Client: A tryptophan stands out among the helices and loops of this site on immunity protein 7 from Lentzea. What suits a minibinder here?

Target: MPEQPSPHRQKHRQMQWSIGVLGDFVWMNLPEARPFLAERIAAEVEEAIDHDRELQPIQPMDTARDVLWYPLIQPALDAEPMDEEWVTRLLRIVREAWELEPPPWEDTRYGLRVYVLENLDVPDYLPIVERLDPALHAVIRNVIGS

Starting binder: KLKKEERLAFLQELAKDVKNPVFKEALESEEGQKLIEKKLDEKPEDFDDGSIVVEVIREVRAKQQ

Predicted starting complex, target first:
Amino acid sequence: MPEQPSPHRQKHRQMQWSIGVLGDFVWMNLPEARPFLAERIAAEVEEAIDHDRELQPIQPMDTARDVLWYPLIQPALDAEPMDEEWVTRLLRIVREAWELEPPPWEDTRYGLRVYVLENLDVPDYLPIVERLDPALHAVIRNVIGS
Amino acid sequence: KLKKEERLAFLQELAKDVKNPVFKEALESEEGQKLIEKKLDEKPEDFDDGSIVVEVIREVRAKQQ
């Protein structure tokens, strides 16, 4: 079943293009991310008005870096004690986002790879991923490994 | 559609995070808030929320001339 917003539901004229497919998925499925996502969009709104130009979309790399990794995933992994339920949920969000089908001009997988998967592929975190989300661990090994 | 409450929540978060005091006042004004609601009612359900905010700021400021 179609549990999730997908690019197909949003492919006609527009979906939340200022937020992008990854951003929309994160907004809908990870309420904890909403303040960080809104902050990024507000900055783009101000740039558009200040420079009298069209609103620019948040790129997948911006969402992966500034909404997912630094404010949520890294702190969750570094917490003592680590909240395993919270980390498991974050890892699931990453794995599900990896399977999104964005339009050709939004490279969601590249953004997730550079700012999430590669950051998970380190000695401190990779064993945690293997334990809590073996399917995501397999994605990391397949995409980055060797 | 099923996202109206989420759109309002997104728009509220956006308004809170706007830093320029002139833009923030335009959004928070009675006129700005009414215009946000009007645009949510008039625009297609999938019209971009960030674009609504840009339109509201621009239109409120234009009327202040």
């Amino acid at each position: 079943m179609p549990e999730q917003p997908s690019p197909h539901r949003q492919k006609h004229r527009q979906m939340q293009w200022s937020i992008g497919v990854l951003g929309d998925f994160v907004w809908m499925n990870l309420p904890e991310a909403r303040p960080f996502l809104a902050e990024r969009i507000a900055a783009e709104v101000e740039e558009a008005i200040d420079h009298d130009r069209e609103l620019q979309p948040i790129q997948p790399m911006d969402t992966a870096r500034d909404v997912l990794w630094y404010p949520l995933i890294q702190p969750a992994l570094d917490a003592e004690p680590m909240d395993e339920e919270w980390v498991t949920r974050l890892l699931r969000i990453v794995r599900e986002a990896w399977e999104l089908e964005p339009p050709p001009w939004e490279d969601t997988r590249y953004g997730l790879r550079v700012y999430v998967l590669e950051n998970l592929d380190v000695p401190d975190y990779l064993p945690i991923v293997e334990r809590l989300d073996p399917a995501l661990h397999a994605v990391i090994r397949n995409v980055i490994g060797s | 559609k099923l996202k109206k409450e989420e759109r309002l929540a997104f728009l509220q978060e956006l308004a809170k995070d706007v830093k320029n005091p002139v833009f923030k006042e335009a959004l928070e004004s009675e006129e700005g808030q009414k215009l946000i609601e009007k645009k949510l009612d008039e625009k297609p359900e999938d019209f971009d929320d960030g674009s609504i905010v840009v339109e509201v700021i621009r239109e409120v400021r234009a009327k202040q001339q």

Consultant: All the structures and binding changes here come from computation, not measurement. Each round is compared with the parent, the best design so far.

Client: The first round changes the binder's E to D at position 13, D to S at 49 and V to P at 54. E13 grazes target P35 and A38, D49 hydrogen-bonds to target Q16, and V54 rests on target V45 and L55. Is this a stronger binder?

Consultant: No, it is predicted to be far weaker, with no reliable placement. Proline probably disrupts the binder's fourth helix, though the replacements cannot be judged separately.

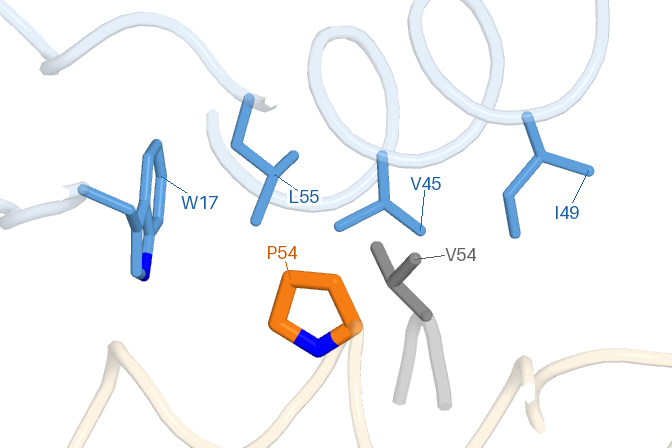
V to P at position 54 near target W17, V45, I49 and L55, with the old side chain gray, the new orange and the target's residues blue. Here and below, any dashes link polar atoms that lie close in one sampled model; the text follows the consensus of the predictions, so the two can differ.

Client: Take K to R at position 3, L to N at 14 and D to G at 49. K3 has no lasting contact, L14 lies against target I41 and A42, and D49 meets target Q16. Are these worth keeping?

Consultant: No, predicted binding declines sharply, leaving the docking uncertain. A polar group on that hydrophobic patch could be responsible, as could losing the D49 side chain.

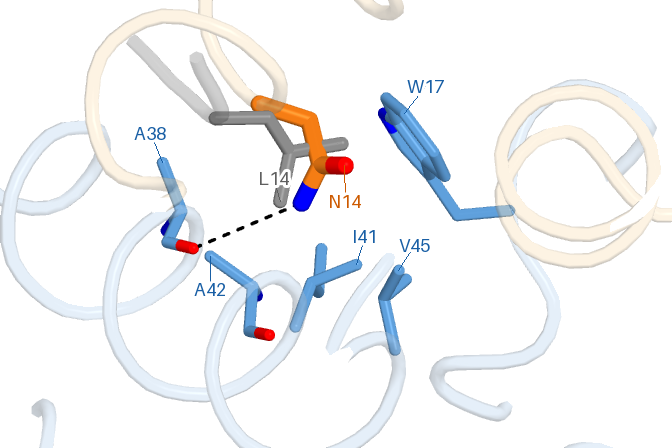
L to N at position 14, near target I41 and A42.

Client: Binder K19 hydrogen-bonds through its backbone to target E46. Is the effect of K to Y at position 19 positive, negative or null?

Consultant: Negative, in the prediction. The backbone bond survives, so the contacts don't explain the drop.

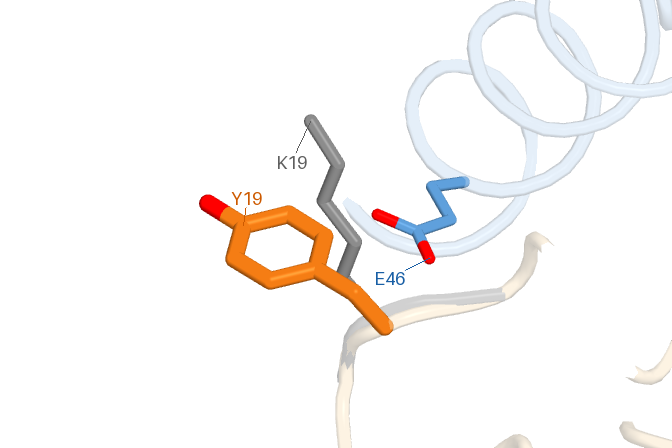
K to Y at position 19, beside target E46.

Client: What is your best estimate for L to Y at position 14, against target I41 and A42?

Consultant: It greatly weakens binding, by this estimate. No dependable complex emerges; the ring is probably too bulky for this spot.

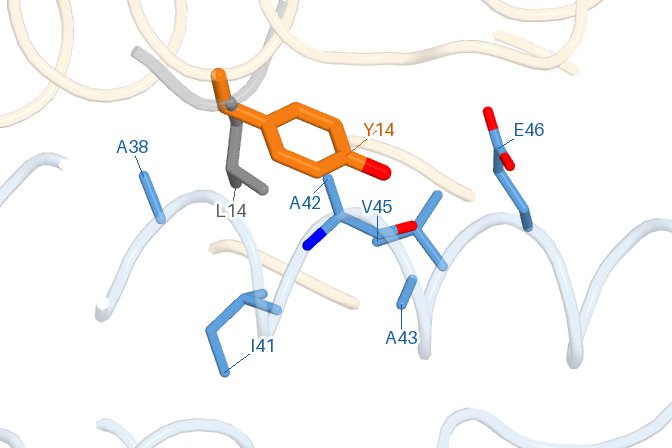
L to Y at position 14, overlaid on the parent's pose near target I41, A42 and V45.

Client: Binder R58 hydrogen-bonds to the backbone of target A48 and R53. Does R to I at position 58 make a stronger binder?

Consultant: No, far weaker as modelled, with no clear docking. Isoleucine's side chain cannot donate hydrogen bonds, which likely matters here.

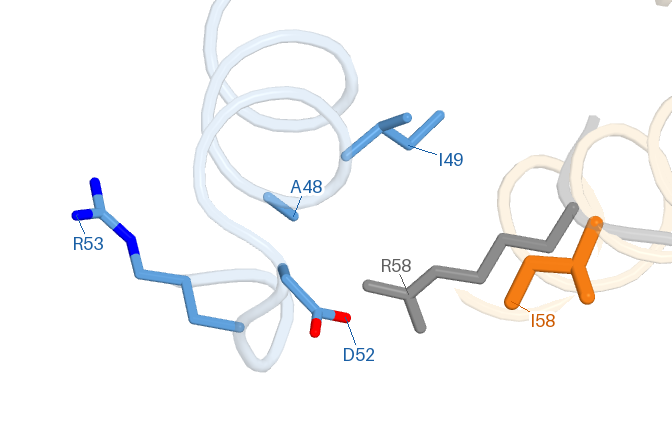
R to I at position 58, overlaid on the parent's pose near target A48 and R53.

Client: Would L to T at position 14, again facing target I41 and A42, be worth keeping?

Consultant: No, predicted binding falls steeply and the placement is unresolved. Threonine seems too short and polar to cover that patch.

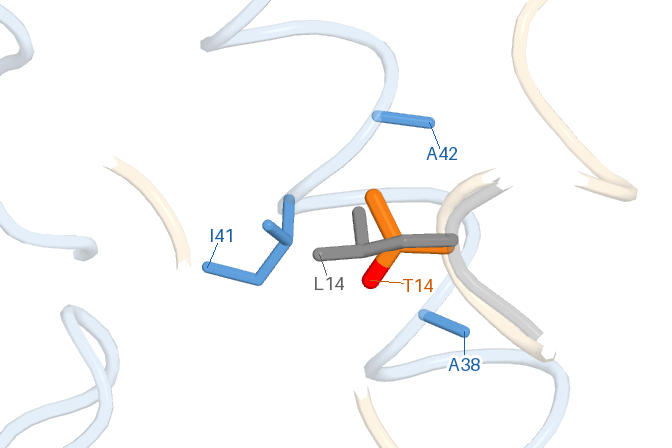
L to T at position 14, near target A38, I41 and A42.

Client: Binder F10 nestles against target W27 and I41. How does F to P at position 10 affect affinity?

Consultant: Negatively, as computed. P10 keeps W27 but loses I41, and the binder shifts. Its L14 reaches target W17, while hydrogen bonds to target E39 and W17 disappear. Losing the ring and straining the first helix may both contribute.

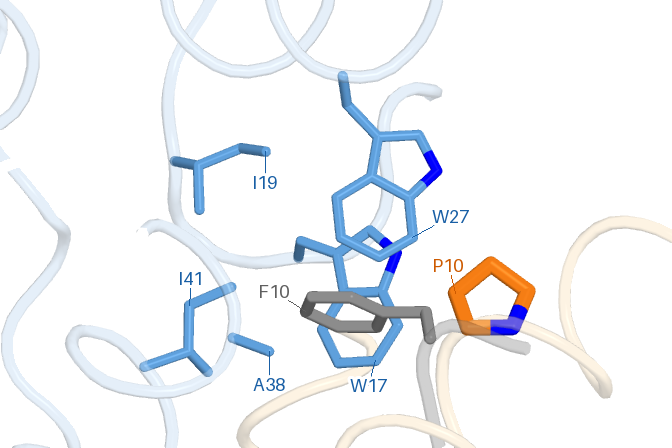
F to P at position 10, near target W17, W27 and I41.

Client: How would you estimate R to W at position 58, replacing the arginine that bonds to target A48 and R53?

Consultant: Binding is expected to weaken greatly, with no trustworthy arrangement. Like isoleucine, tryptophan apparently cannot substitute for a long, flexible, charged hydrogen-bond donor.

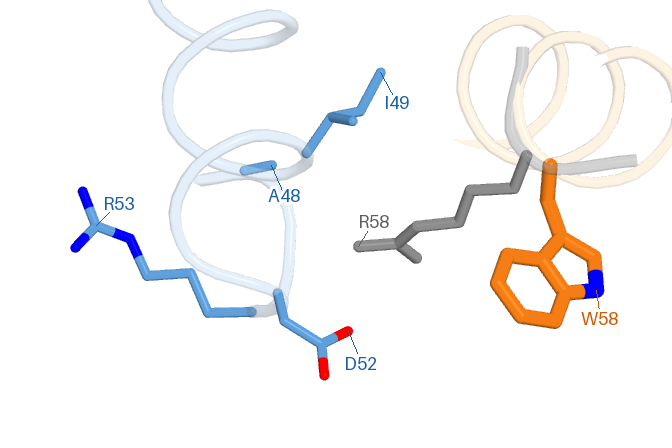
R to W at position 58, overlaid on the parent's pose near target A48, D52 and R53.

Client: Consider F to Y at position 10, E to F at 13 and V to N at 18. F10 meets target W27 and I41, E13 skims target P35 and A38, and V18 leans on target E46. Stronger than the parent?

Consultant: No, predicted to be far weaker. The binder shifts: Y10 trades I41 for target W17, F13 settles on P35, and N18 only brushes target A42 and E46. Hydrogen bonds from binder D17 and K19 vanish, which may explain the loss, but no single replacement can be blamed.

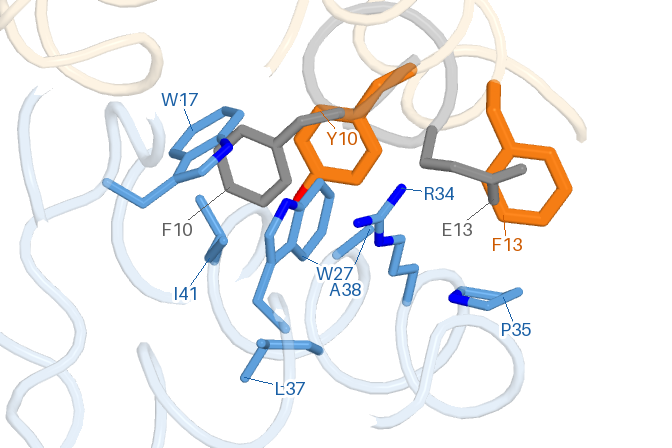
F to Y at position 10 and E to F at 13, near target W17, W27, P35 and I41.

Client: Would V to D at position 18, against target E46, be worth adopting?

Consultant: No, modelled binding declines. D18 holds no steady contact, and the binder moves, separating its D17 from target E39. Repulsion from the acidic E46 is a plausible cause.

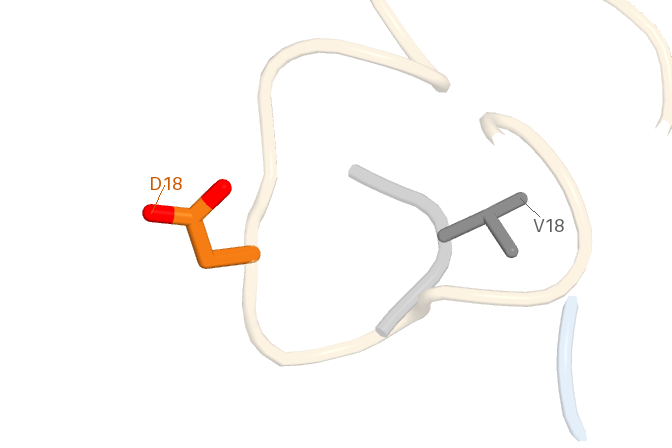
V to D at position 18, with the parent overlaid on the new pose and no target residue close enough to draw.

Client: Now F to L at position 23, V to A at 54 and R to H at 61. F23 covers target E46, I49 and D50, V54 meets target V45 and L55, and R61 grazes I49. Positive, negative or null?

Consultant: Strongly negative, by prediction, without a credible binding position. The smaller side chains may leave hydrophobic surface uncovered, though their separate effects are unknown.

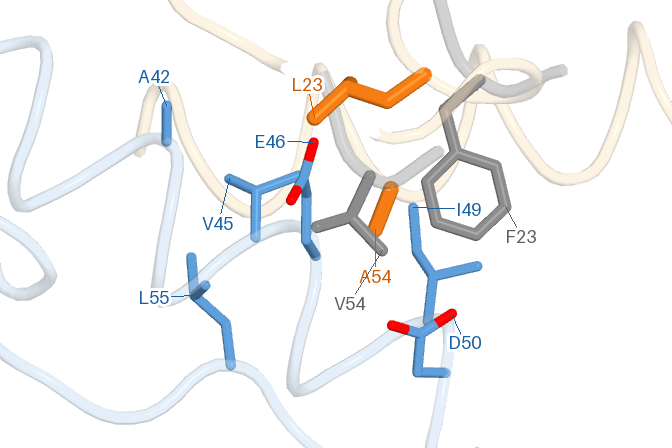
F to L at position 23 and V to A at 54, overlaid on the parent's pose near target V45, I49 and L55.

Client: Binder G50 scarcely reaches target S18, V45 and L55. Your estimate for G to V at position 50?

Consultant: It strengthens binding, by this estimate, and gives the new parent. V50 fits against target S18, I41 and L55, while binder E13 gains target W27. Valine probably fills a largely hydrophobic gap that glycine leaves open.

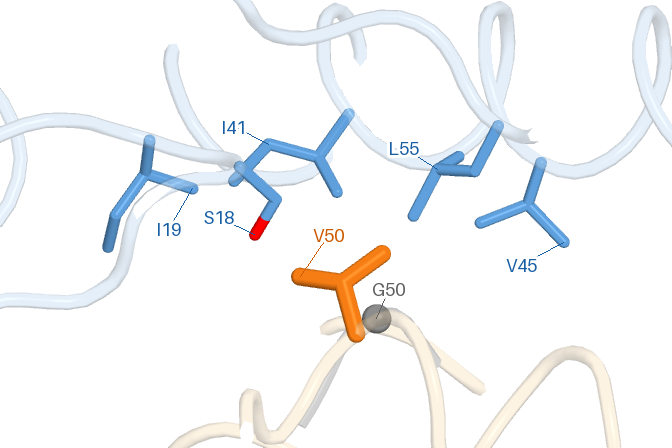
G to V at position 50, near target S18, I41 and L55.

Client: Does F to L at position 10, replacing the ring against target W27 and I41, give a stronger binder?

Consultant: No, a far weaker one, as predicted. L10 retains W27 but loses I41, although binder E6 gains a salt bridge to target R34. Proline loses I41 too, suggesting that spanning W27 and I41 matters.

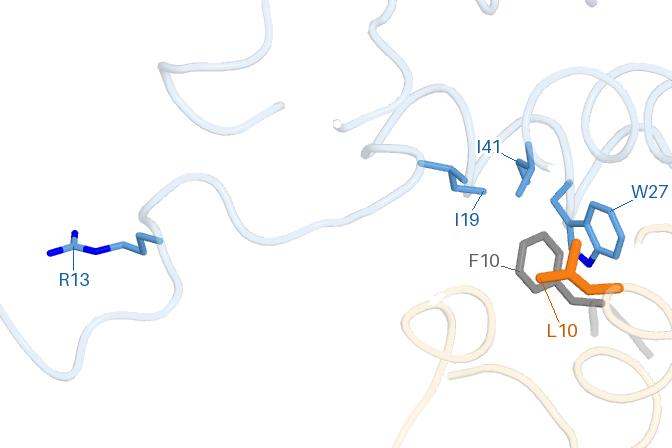
F to L at position 10, near target I19, W27 and I41.

Client: Is F to Y at position 23, over target E46, I49 and D50, worth keeping?

Consultant: Yes, predicted binding improves, and this becomes the parent. Y23 preserves the packing and adds a hydrogen bond to D50. Its hydroxyl likely suits the acidic rim while the ring still covers I49.

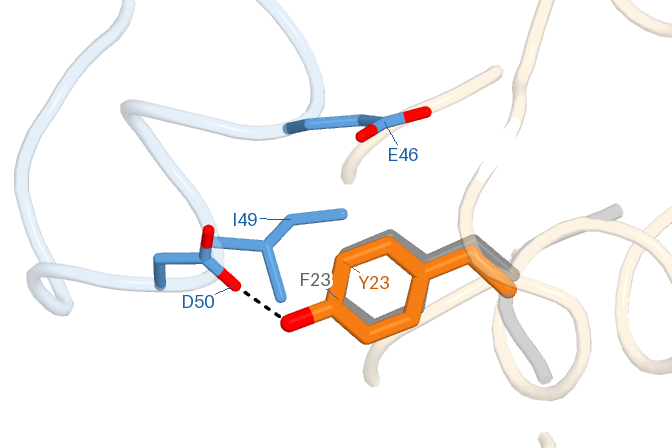
F to Y at position 23, near target E46, I49 and D50.

Client: Take N to L at position 20, Y to R at 23 and R to Q at 61. N20's backbone bonds to target E46, Y23 has the contacts you just described, and R61 brushes target I49. What is the effect?

Consultant: Strongly negative, as computed. L20 keeps the backbone bond, Q61 loses touch, and R23 lies on I49 with salt bridges to target E46 and D50. Exposed charge pairs may not repay losing the ring, but the other replacements cloud that reading.

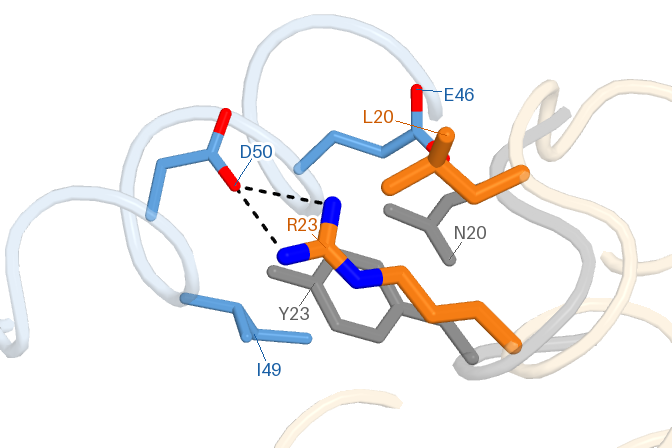
Y to R at position 23 and N to L at 20, near target E46, I49 and D50.

Client: And your estimate for L to M at position 2, L to I at 14 and V to M at 18? L2 has no stable contact, L14 meets target I41 and A42, and V18 meets target E46.

Consultant: Together they strengthen predicted binding, and all carry forward. M2 reaches target M28, I14 keeps leucine's partners, and M18 spreads across target A42, V45 and E46. Broader nonpolar packing probably helps, though none earns the credit alone.

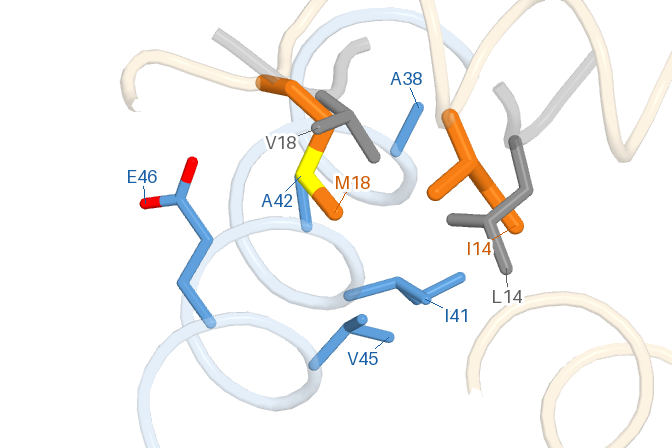
L to I at position 14 and V to M at 18, near target I41, A42, V45 and E46.

Client: Binder K1 has no persistent target contact. Does K to S at position 1 make a stronger binder?

Consultant: No, about equivalent in the prediction, so the parent stays. S1 is also unengaged, which probably explains it, although binder E13 loses contact with target A38.

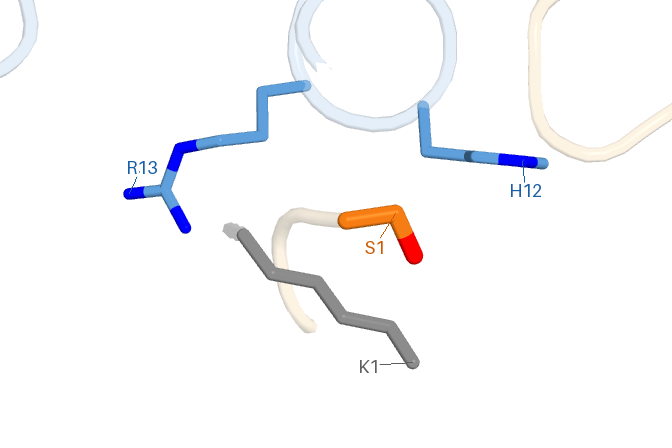
K to S at position 1, with target H12 and R13.

Client: Which design comes out best?

Consultant: The one carrying M2, I14, M18, Y23 and V50, predicted to bind far better than the start, with a confidently modelled interface.

Its sequence: KMKKEERLAFLQEIAKDMKNPVYKEALESEEGQKLIEKKLDEKPEDFDDVSIVVEVIREVRAKQQ

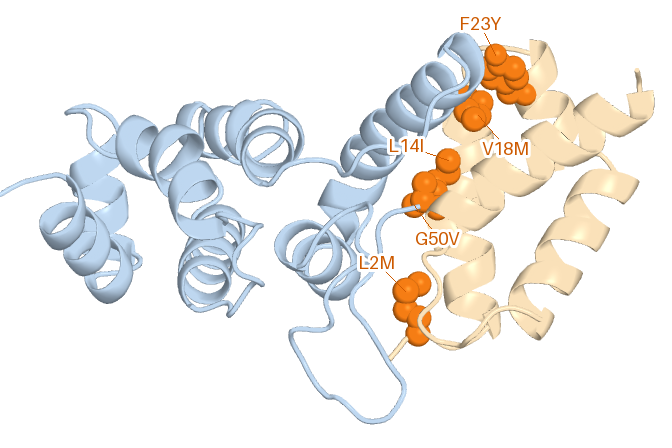
The final complex, target pale blue and binder pale orange, with side chains that differ from the start as orange spheres.

Client: So what does this target want?

Consultant: The predictions favor well-fitted hydrophobic packing around target W27, I41, A42, V45 and L55. On the binder, that means phenylalanine at 10, leucine or isoleucine at 14, valine at 50 and, on less direct evidence, methionine at 18 and valine at 54. At the rim, they favor tyrosine at 23 for target I49 and D50, and arginine at 58 for the target backbone. Binder D48 and D49 retain hydrogen bonds to the target loop from Q16 to S18.

They disfavor prolines in the contact helices, losing the ring at 10, polar or oversized side chains at 14, an acid at 18, tyrosine at 19 and hydrophobic replacements at 58.